Designing a minibinder against an archaeal ACT domain-containing protein

The binder covers a surface of the target built mostly from beta strands, where hydrophobic side chains and small serines lie among a few charged residues. The target is an ACT domain-containing protein from Archaea, and the sequence used may be just one domain of it.

Target sequence: MKVNVDLRLKDVPGQLVLALEPISANGGNIVGVVHHRDVVVGGHITVNVTFEIKSEKILERILETWKEREIDVARLGSIYETISIEYLLVGDISTGELNDIVKEIESMEDLESINIRYSVSHLSNGKAAFLIGKVRKRETSEKIEELLNMKAQERGFLVIRSLED

Starting binder sequence: SRPPLGLKKFQLDTDGKTYFIEVDLTDETLIIRIFDKDGNQLSRVQVSSIGMSVDDVIMEIRDAVIDVLNQ

Structure prediction before any mutation:
Amino acid sequence: MKVNVDLRLKDVPGQLVLALEPISANGGNIVGVVHHRDVVVGGHITVNVTFEIKSEKILERILETWKEREIDVARLGSIYETISIEYLLVGDISTGELNDIVKEIESMEDLESINIRYSVSHLSNGKAAFLIGKVRKRETSEKIEELLNMKAQERGFLVIRSLED
Amino acid sequence: SRPPLGLKKFQLDTDGKTYFIEVDLTDETLIIRIFDKDGNQLSRVQVSSIGMSVDDVIMEIRDAVIDVLNQ
């Protein structure tokens, strides 16, 4: 993934090295560093950095290190296309089984977000779960669908998938 | 709390059969249509959407699907 970030650095010696080091330490490839000529505000300068890393988890570690070093991230951008997934699970699915499904999905790489809504009707005794997620790779969306279909076959619930493109 | 308005499309594959589900939600009506693989309408449900929660909409979709499968 390619990340573009604006960092606000203290205008003191060594601050740029402290900002770039976490990228390299996590195996990132620095593609560009641009010093913004905008006015120094409150003893801070702005530096734009473009870098490549293998995963979102690596980005989180870099962001955490910057926070620990009091380096402010004024702007964060990434060049990713996210794939939205939506599923309605219908049938006799317990909250325990649903929790296990969510945990397996949460462990997948390139998952950006997952949200699940469990619905029960006392009038019909019906149960359903609505799963909404965003993934960064089509492979991950295919793994989720495969997992849901496998669990549905084992447990006898229905998997109803969104046709949004 | 309020379900999103608009048309959503879904697919169900079960027992070697394919069904297409259209859910059209406005601020006044919920319309659910279910079609077979060939485009024949198997079911049409229309209810008032006034006061519906997201859970109510989900349950209407579930009920419509179960009714078709029990035909």

The 71-residue binder pairs its first strand with the target's backbone at Arg161 and Leu163, and lays its helix across the neighboring strands. Every substitution is in the binder, and all residues numbered 86 or higher belong to the target. Each design is made from and compared with the reference, the best design so far. The structures and binding effects are all model predictions, so experiments might tell a different story.

1. The first design combines Leu5Asp, Gln11Glu and Val54Glu. Leu5 has no steady target contact, Gln11 hydrogen-bonds to the target's Arg161, and Val54 rests against Arg117. Predicted binding is weaker, and the starting design remains the reference. Each new glutamate forms a salt bridge with its arginine, but Asp5 finds no partner and binder Ile21 loses contact with Ile160. Exposed salt bridges may not repay the cost of shedding water, though no single substitution can be blamed.

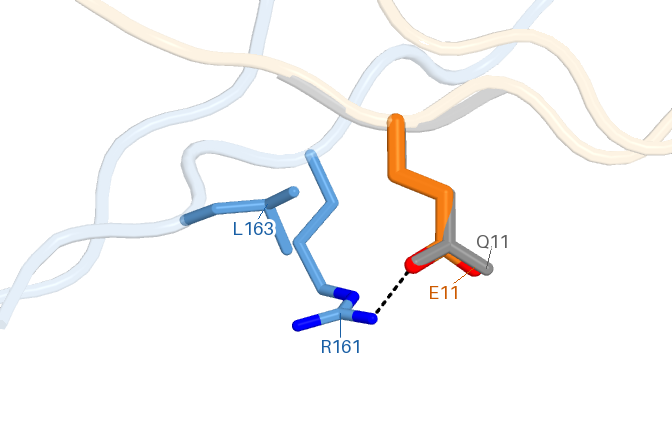
Gln11Glu beside Arg161 and Leu163, with the old side chain in gray, the new one in orange and target residues in blue. These views use one predicted model apiece and draw its polar contacts as dashes; a bond that most other predictions lack is treated as absent in the text.

2. Next come Pro4Phe, Leu7Trp and Met59Ile. Pro4 and Leu7 have no steady partners, while Met59 stretches from the helix across the target's Ser119, Ser121 and Gly126 to Ala128. The combination is expected to enhance affinity and becomes the reference. Phe4 now lies against Phe130, Ile59 sits over Ser119, Val120 and Ser121, and Trp7 stays free. Binder Ile58 and Arg62 gain contacts as Ile21 and Leu69 lose theirs. Aromatic packing and a less flexible side chain at 59 could both contribute.

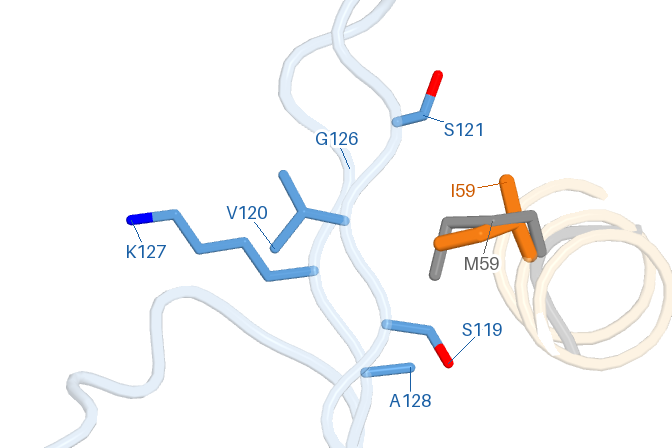
Met59Ile with target residues Ser119 to Ser121 and Gly126 to Ala128.

3. Lys8Met replaces the first-strand lysine that forms a salt bridge with the target's Glu86. This design is predicted to bind much more weakly and is set aside. Met8 makes no steady contact. Methionine has a similar reach to lysine but no charge, which suggests that the charge is what counts here.

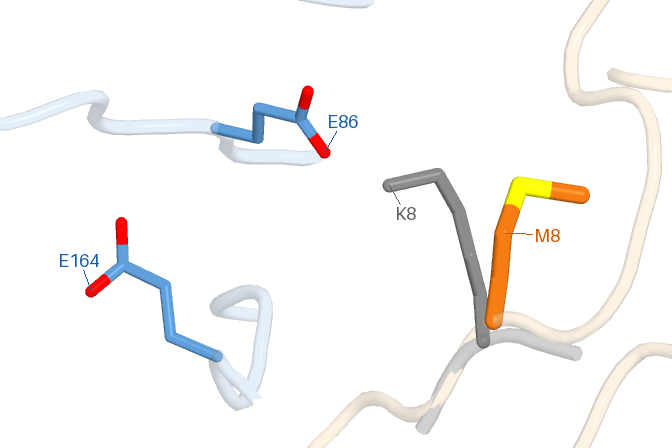
Lys8Met near target residues Glu86 and Glu164.

4. Phe4Pro and Ile59Met restore starting residues, alongside Leu5Glu. In the reference, Phe4 touches the target's Phe130, Ile59 covers Ser119 to Ser121, and Leu5 is free. The design comes out behind in the prediction and is dropped. Neither Pro4 nor Glu5 engages the target, Met59 resumes its earlier position, and binder Ile58 loses Ser119. This fits a benefit from Phe4, Ile59 or both, although Glu5 may carry its own cost.

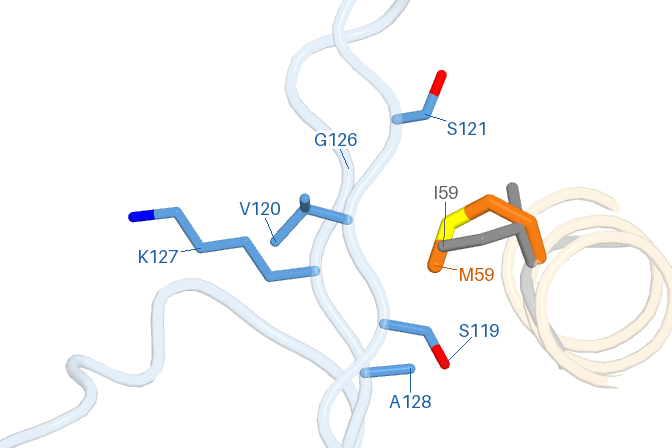
Ile59Met with target residues Ser119 to Ser121 and Gly126 to Ala128.

5. Gln46Glu changes a residue on the binder's fourth strand that has no steady contact with the target. Predicted binding is stronger, and Glu46 is carried into the new reference. The glutamate makes no steady contact either, so the interface contacts do not explain the gain.

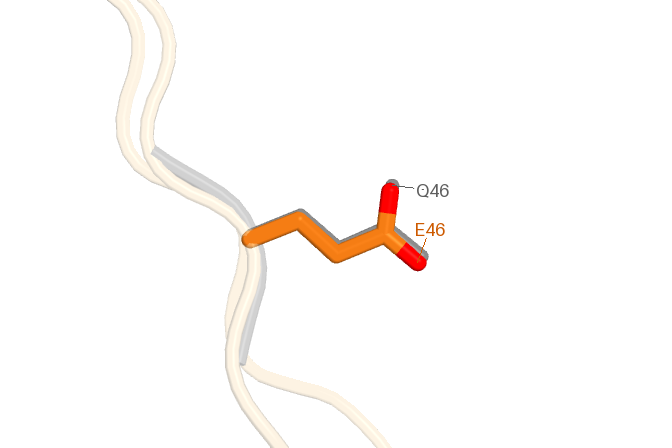
Gln46Glu, with no target residue close enough to be drawn.

6. Phe4Asn, Ile21Leu and Arg62Tyr are made together. Phe4 rests on the target's Phe130, Ile21 only grazes Ile160, and Arg62 lies across Val90, Gly126 and Ala128. The set is expected to reduce affinity sharply and is not kept. Asn4 leaves Phe130, while Leu21 remains marginal. Tyr62 keeps Val90 and Gly126 but misses Ala128, and binder Ile66 comes off Val90. Poorer packing at either the loop or the helix could be responsible.

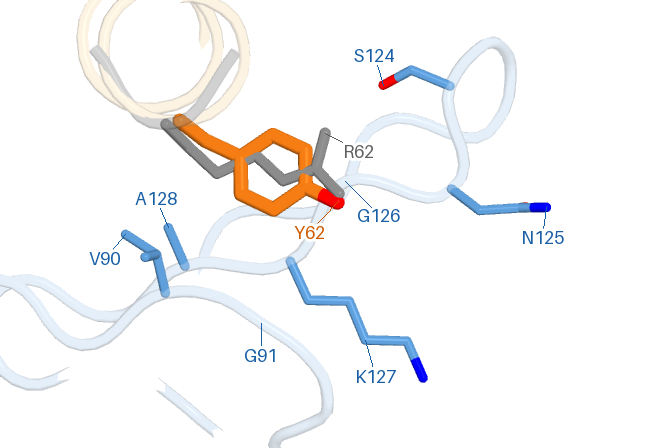
Arg62Tyr among target residues Val90, Gly91 and Ser124 to Ala128.

7. Lys8Leu puts a branched hydrophobic residue in place of the lysine paired with the target's Glu86. Predicted binding is weaker, so Lys8 stays. Leu8 merely brushes Glu164, and a new contact between binder Phe10 and Phe130 apparently does not compensate. As with methionine, the lost salt bridge is the likeliest cause.

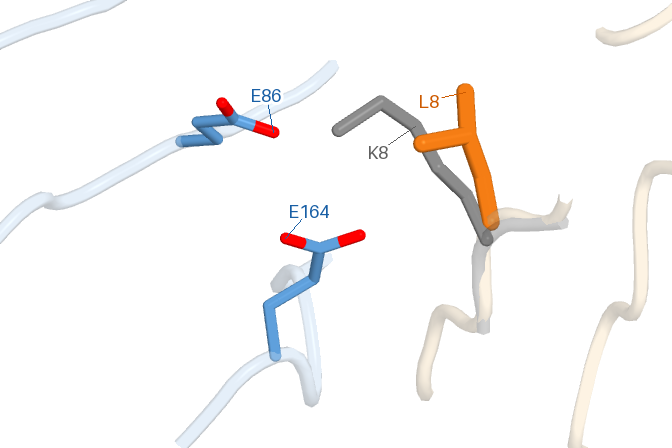
Lys8Leu near target residues Glu86 and Glu164.

8. This design carries Leu12Gln, Ile58Leu and Arg62Asn. Leu12 sits on the target's Leu158 and Ile160, Ile58 on Ser119 and Phe130, and Arg62 on Val90, Gly126 and Ala128. It falls far behind in the prediction, leaving the reference unchanged. Gln12 hardly reaches Leu158, and Leu58 keeps only Phe130. Asn62 touches Val90 and Lys127 and hydrogen-bonds to the Gly91 backbone, while binder Ile59 and Leu69 gain contacts. A polar residue on the hydrophobic patch is a plausible cost, as is the shorter side chain at 62.

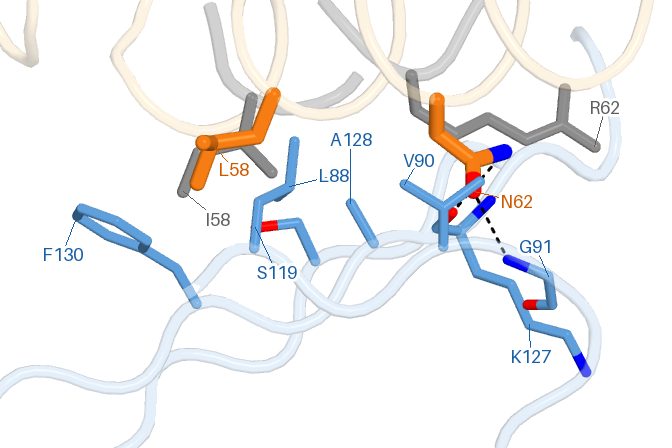
Arg62Asn and Ile58Leu with target residues including Val90, Gly91, Ser119, Lys127, Ala128 and Phe130.

9. Asp55Leu replaces a helix residue that forms a salt bridge with the target's Arg117 and a hydrogen bond with Ser119. The substitution is expected to reduce affinity and is discarded. Leu55 lies against Tyr118 and Ser119 but can make neither polar interaction. Binder Ile59 also loses Val120 and Ser121, while Phe10 and Ile58 pick up Leu88. The added hydrophobic contact seems a poor trade for the carboxylate.

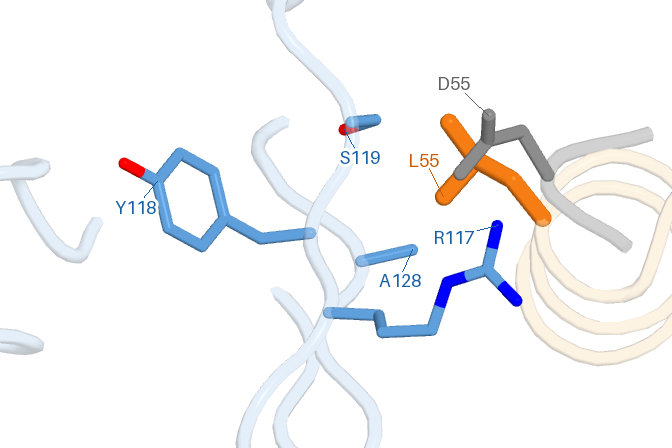
Asp55Leu with target residues Arg117, Tyr118, Ser119 and Ala128.

10. Arg62Tyr now appears alone, replacing the arginine that spans the target's Val90, Gly126 and Ala128. The design is predicted to bind far more weakly, and Arg62 is retained. Again Tyr62 misses Ala128 and binder Ile66 loses Val90, although Phe10, Ile21 and Ile58 gain contacts. A rigid ring probably fits here less well than a long, flexible side chain. This substitution could by itself account for the result of design 6.

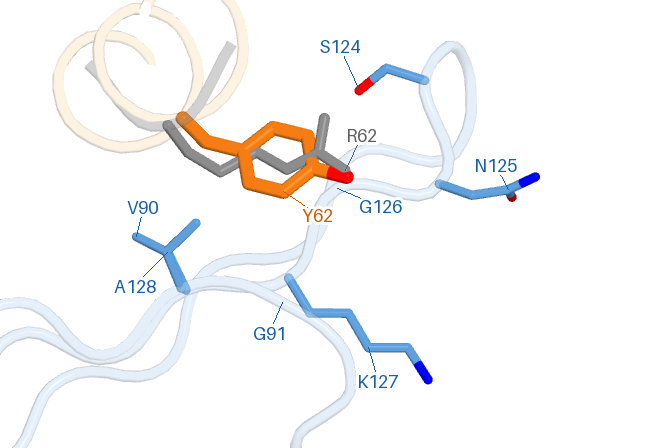
Arg62Tyr with target residues Val90, Gly91 and Ser124 to Ala128.

11. Leu12Lys, Asp55Ala and Ile66Leu touch separate parts of the interface. Leu12 covers the target's Leu158 and Ile160, Asp55 bonds to Arg117 and Ser119, and Ile66 rests on Val90. Predicted binding is much weaker, and the reference stands. The binder shifts on the target: Lys12 hydrogen-bonds to the Val159 backbone, Ala55 lies over Ser119 to Ser121, and Leu66 moves to Leu158. Giving up hydrophobic packing and a salt bridge together may leave the original pose poorly anchored.

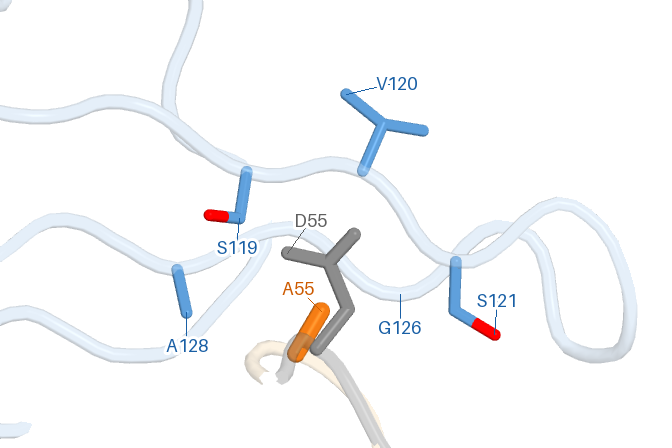
Asp55Ala, with the old binder laid onto the new pose, near target residues Ser119 to Ser121, Gly126 and Ala128.

12. Gln11Arg alters a strand residue that bonds to the target's Arg161 through both backbone and side chain, and also touches Leu163. Predicted affinity is essentially unchanged, so the reference keeps Gln11. Arg11 preserves the backbone pairing and the Leu163 contact while bringing a like charge close to Arg161. That tolerance suggests the backbone matters more here than the side-chain hydrogen bond.

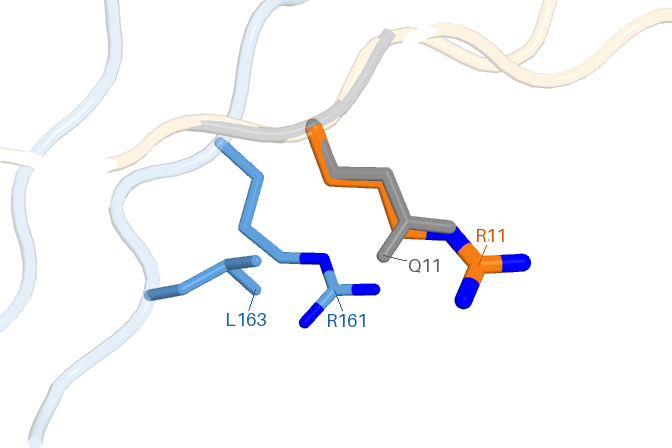
Gln11Arg beside target residues Arg161 and Leu163.

13. Phe4Glu, Leu12Trp and Asp55Asn follow. The outgoing residues contact the target's Phe130, the Leu158 and Ile160 patch, and Arg117 and Ser119, respectively. The design comes out behind in the prediction and goes no further. Glu4 leaves Phe130, which binder Leu5 now touches, and Trp12 keeps the contacts of leucine. Asn55 hydrogen-bonds to Arg117 and Ser119 but cannot form a salt bridge. The missing charge at 55 or the missing ring at 4 may explain the decline.

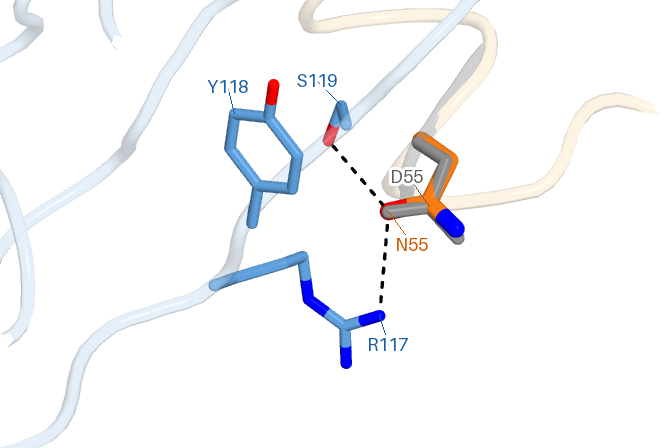
Asp55Asn with target residues Arg117, Tyr118 and Ser119.

14. Asp55Tyr exchanges the aspartate bonded to the target's Arg117 and Ser119 for an aromatic residue. This design is predicted to bind more weakly, and Asp55 stays. Tyr55 lies along Arg117, Tyr118 and Ser119, with a backbone hydrogen bond to the serine, and binder Phe10 and Ile58 add contacts. As with leucine, extra packing does not appear to replace the salt bridge.

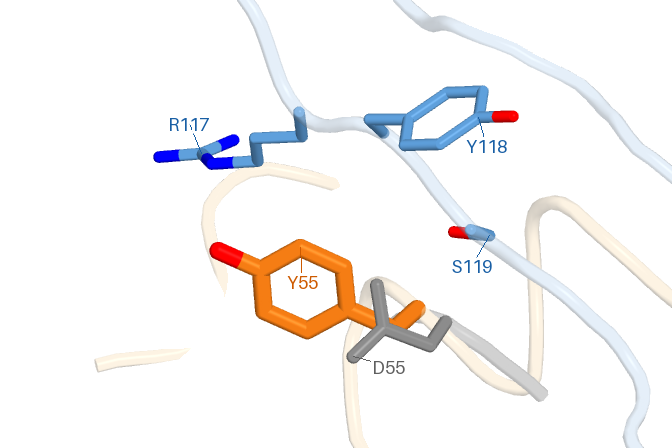
Asp55Tyr with target residues Arg117, Tyr118 and Ser119.

15. Here the substitutions are Phe4Tyr, Val54Tyr and Asp55Glu. Phe4 touches the target's Phe130, Val54 leans on Arg117, and Asp55 bonds to Arg117 and Ser119. Together they are expected to reduce affinity, and none is kept. Tyr4 has no steady contact, and Tyr54 stays on Arg117. Glu55 touches Ser119 but makes neither of aspartate's polar interactions, despite its charge. Side-chain length may therefore matter at 55, although the tyrosines complicate that reading.

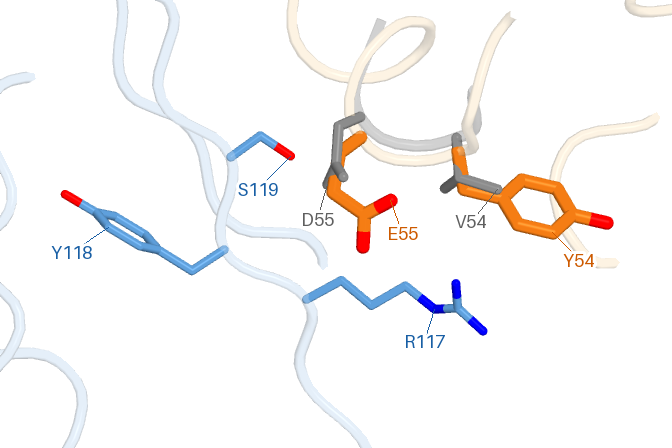
Asp55Glu and Val54Tyr with target residues Arg117, Tyr118 and Ser119.

16. Lys8Tyr and Gln11Ile are combined with Arg62Tyr. Lys8 pairs with the target's Glu86, Gln11 bonds to Arg161, and Arg62 spans Val90, Gly126 and Ala128. Predicted binding is far weaker, and the reference holds. Tyr8 finds no partner, Ile11 keeps the backbone pairing without the side-chain hydrogen bond, and Tyr62 again misses Ala128 as binder Ile66 loses Val90. The single substitutions at 8 and 62 make those positions the likely sources of the loss.

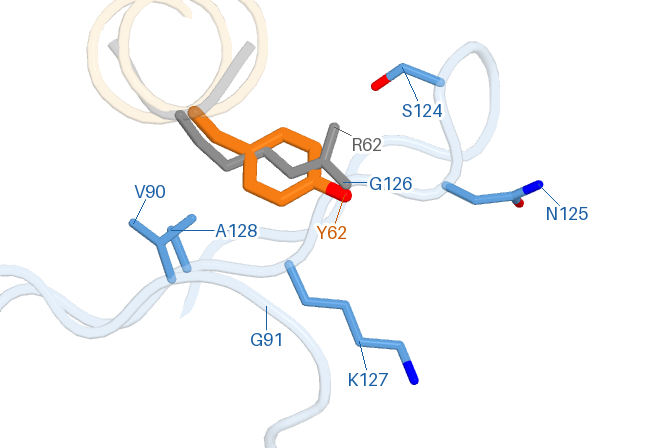
Arg62Tyr near target residues Val90, Gly91 and Ser124 to Ala128.

17. Arg2Asn, Trp7Leu and Asp15Gly lie outside the main interface. Arg2 and Asp15 are loop residues without steady target contacts, and Trp7 only skims the target's Asp165. The design is predicted to bind more tightly and becomes the reference. None of the new residues holds a steady contact, but binder Ile21 regains Ile160. The effect may be indirect, through the binder's own conformation, and the contacts do not identify its source.

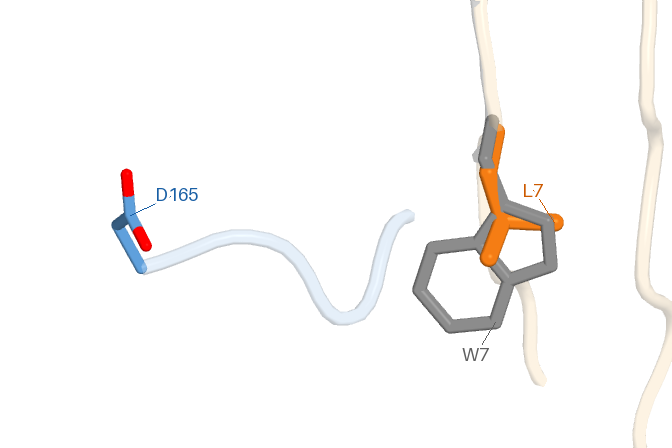
Trp7Leu near target residue Asp165.

Design 17 is the best overall. It comes out far ahead of the start in the prediction, and its interface is modelled with confidence. It carries Arg2Asn, Pro4Phe, Asp15Gly, Gln46Glu and Met59Ile, with position 7 back to leucine.

Final binder sequence: SNPFLGLKKFQLDTGGKTYFIEVDLTDETLIIRIFDKDGNQLSRVEVSSIGMSVDDVIIEIRDAVIDVLNQ

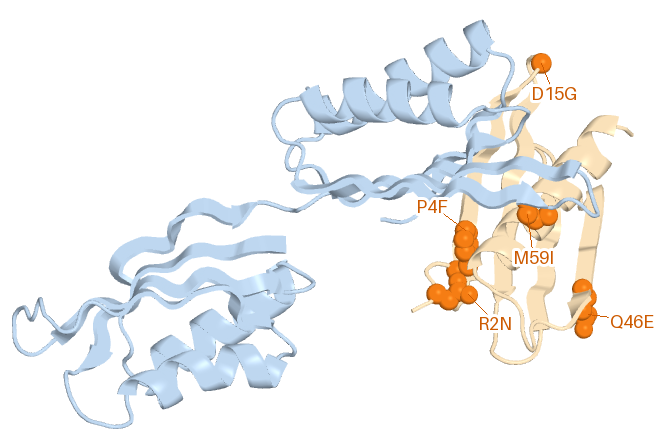
The final complex, with the target in pale blue, the binder in pale orange and side chains that differ from the start as orange spheres.

Against this target, the predictions favor a binder strand paired through residues 9 and 11 with the backbone of Leu163 and Arg161, with some freedom in the side chain at 11. Single substitutions give the firmest support to three binder residues: Lys8 for a salt bridge with Glu86, Asp55 for a short carboxylate serving both Arg117 and Ser119, and Arg62 for a long side chain across Val90, Gly126 and Ala128.

The favored designs also cover the target's Leu88, Val90, Phe130, Leu158 and Ile160 with hydrophobic side chains, supplied by binder Phe10, Leu12, Ile21, Ile58, Ile61, Val65, Ile66 and Leu69. Phe4 against Phe130 and Ile59 over Ser119 to Ser121 look useful, though neither is tested alone, and Glu46 is favored without a visible partner. The predictions argue against uncharged replacements at 8 and 55, against tyrosine at 62 and, less directly, against polar residues at 12. They give no support to adding glutamates at 11 and 54 simply because target arginines lie nearby.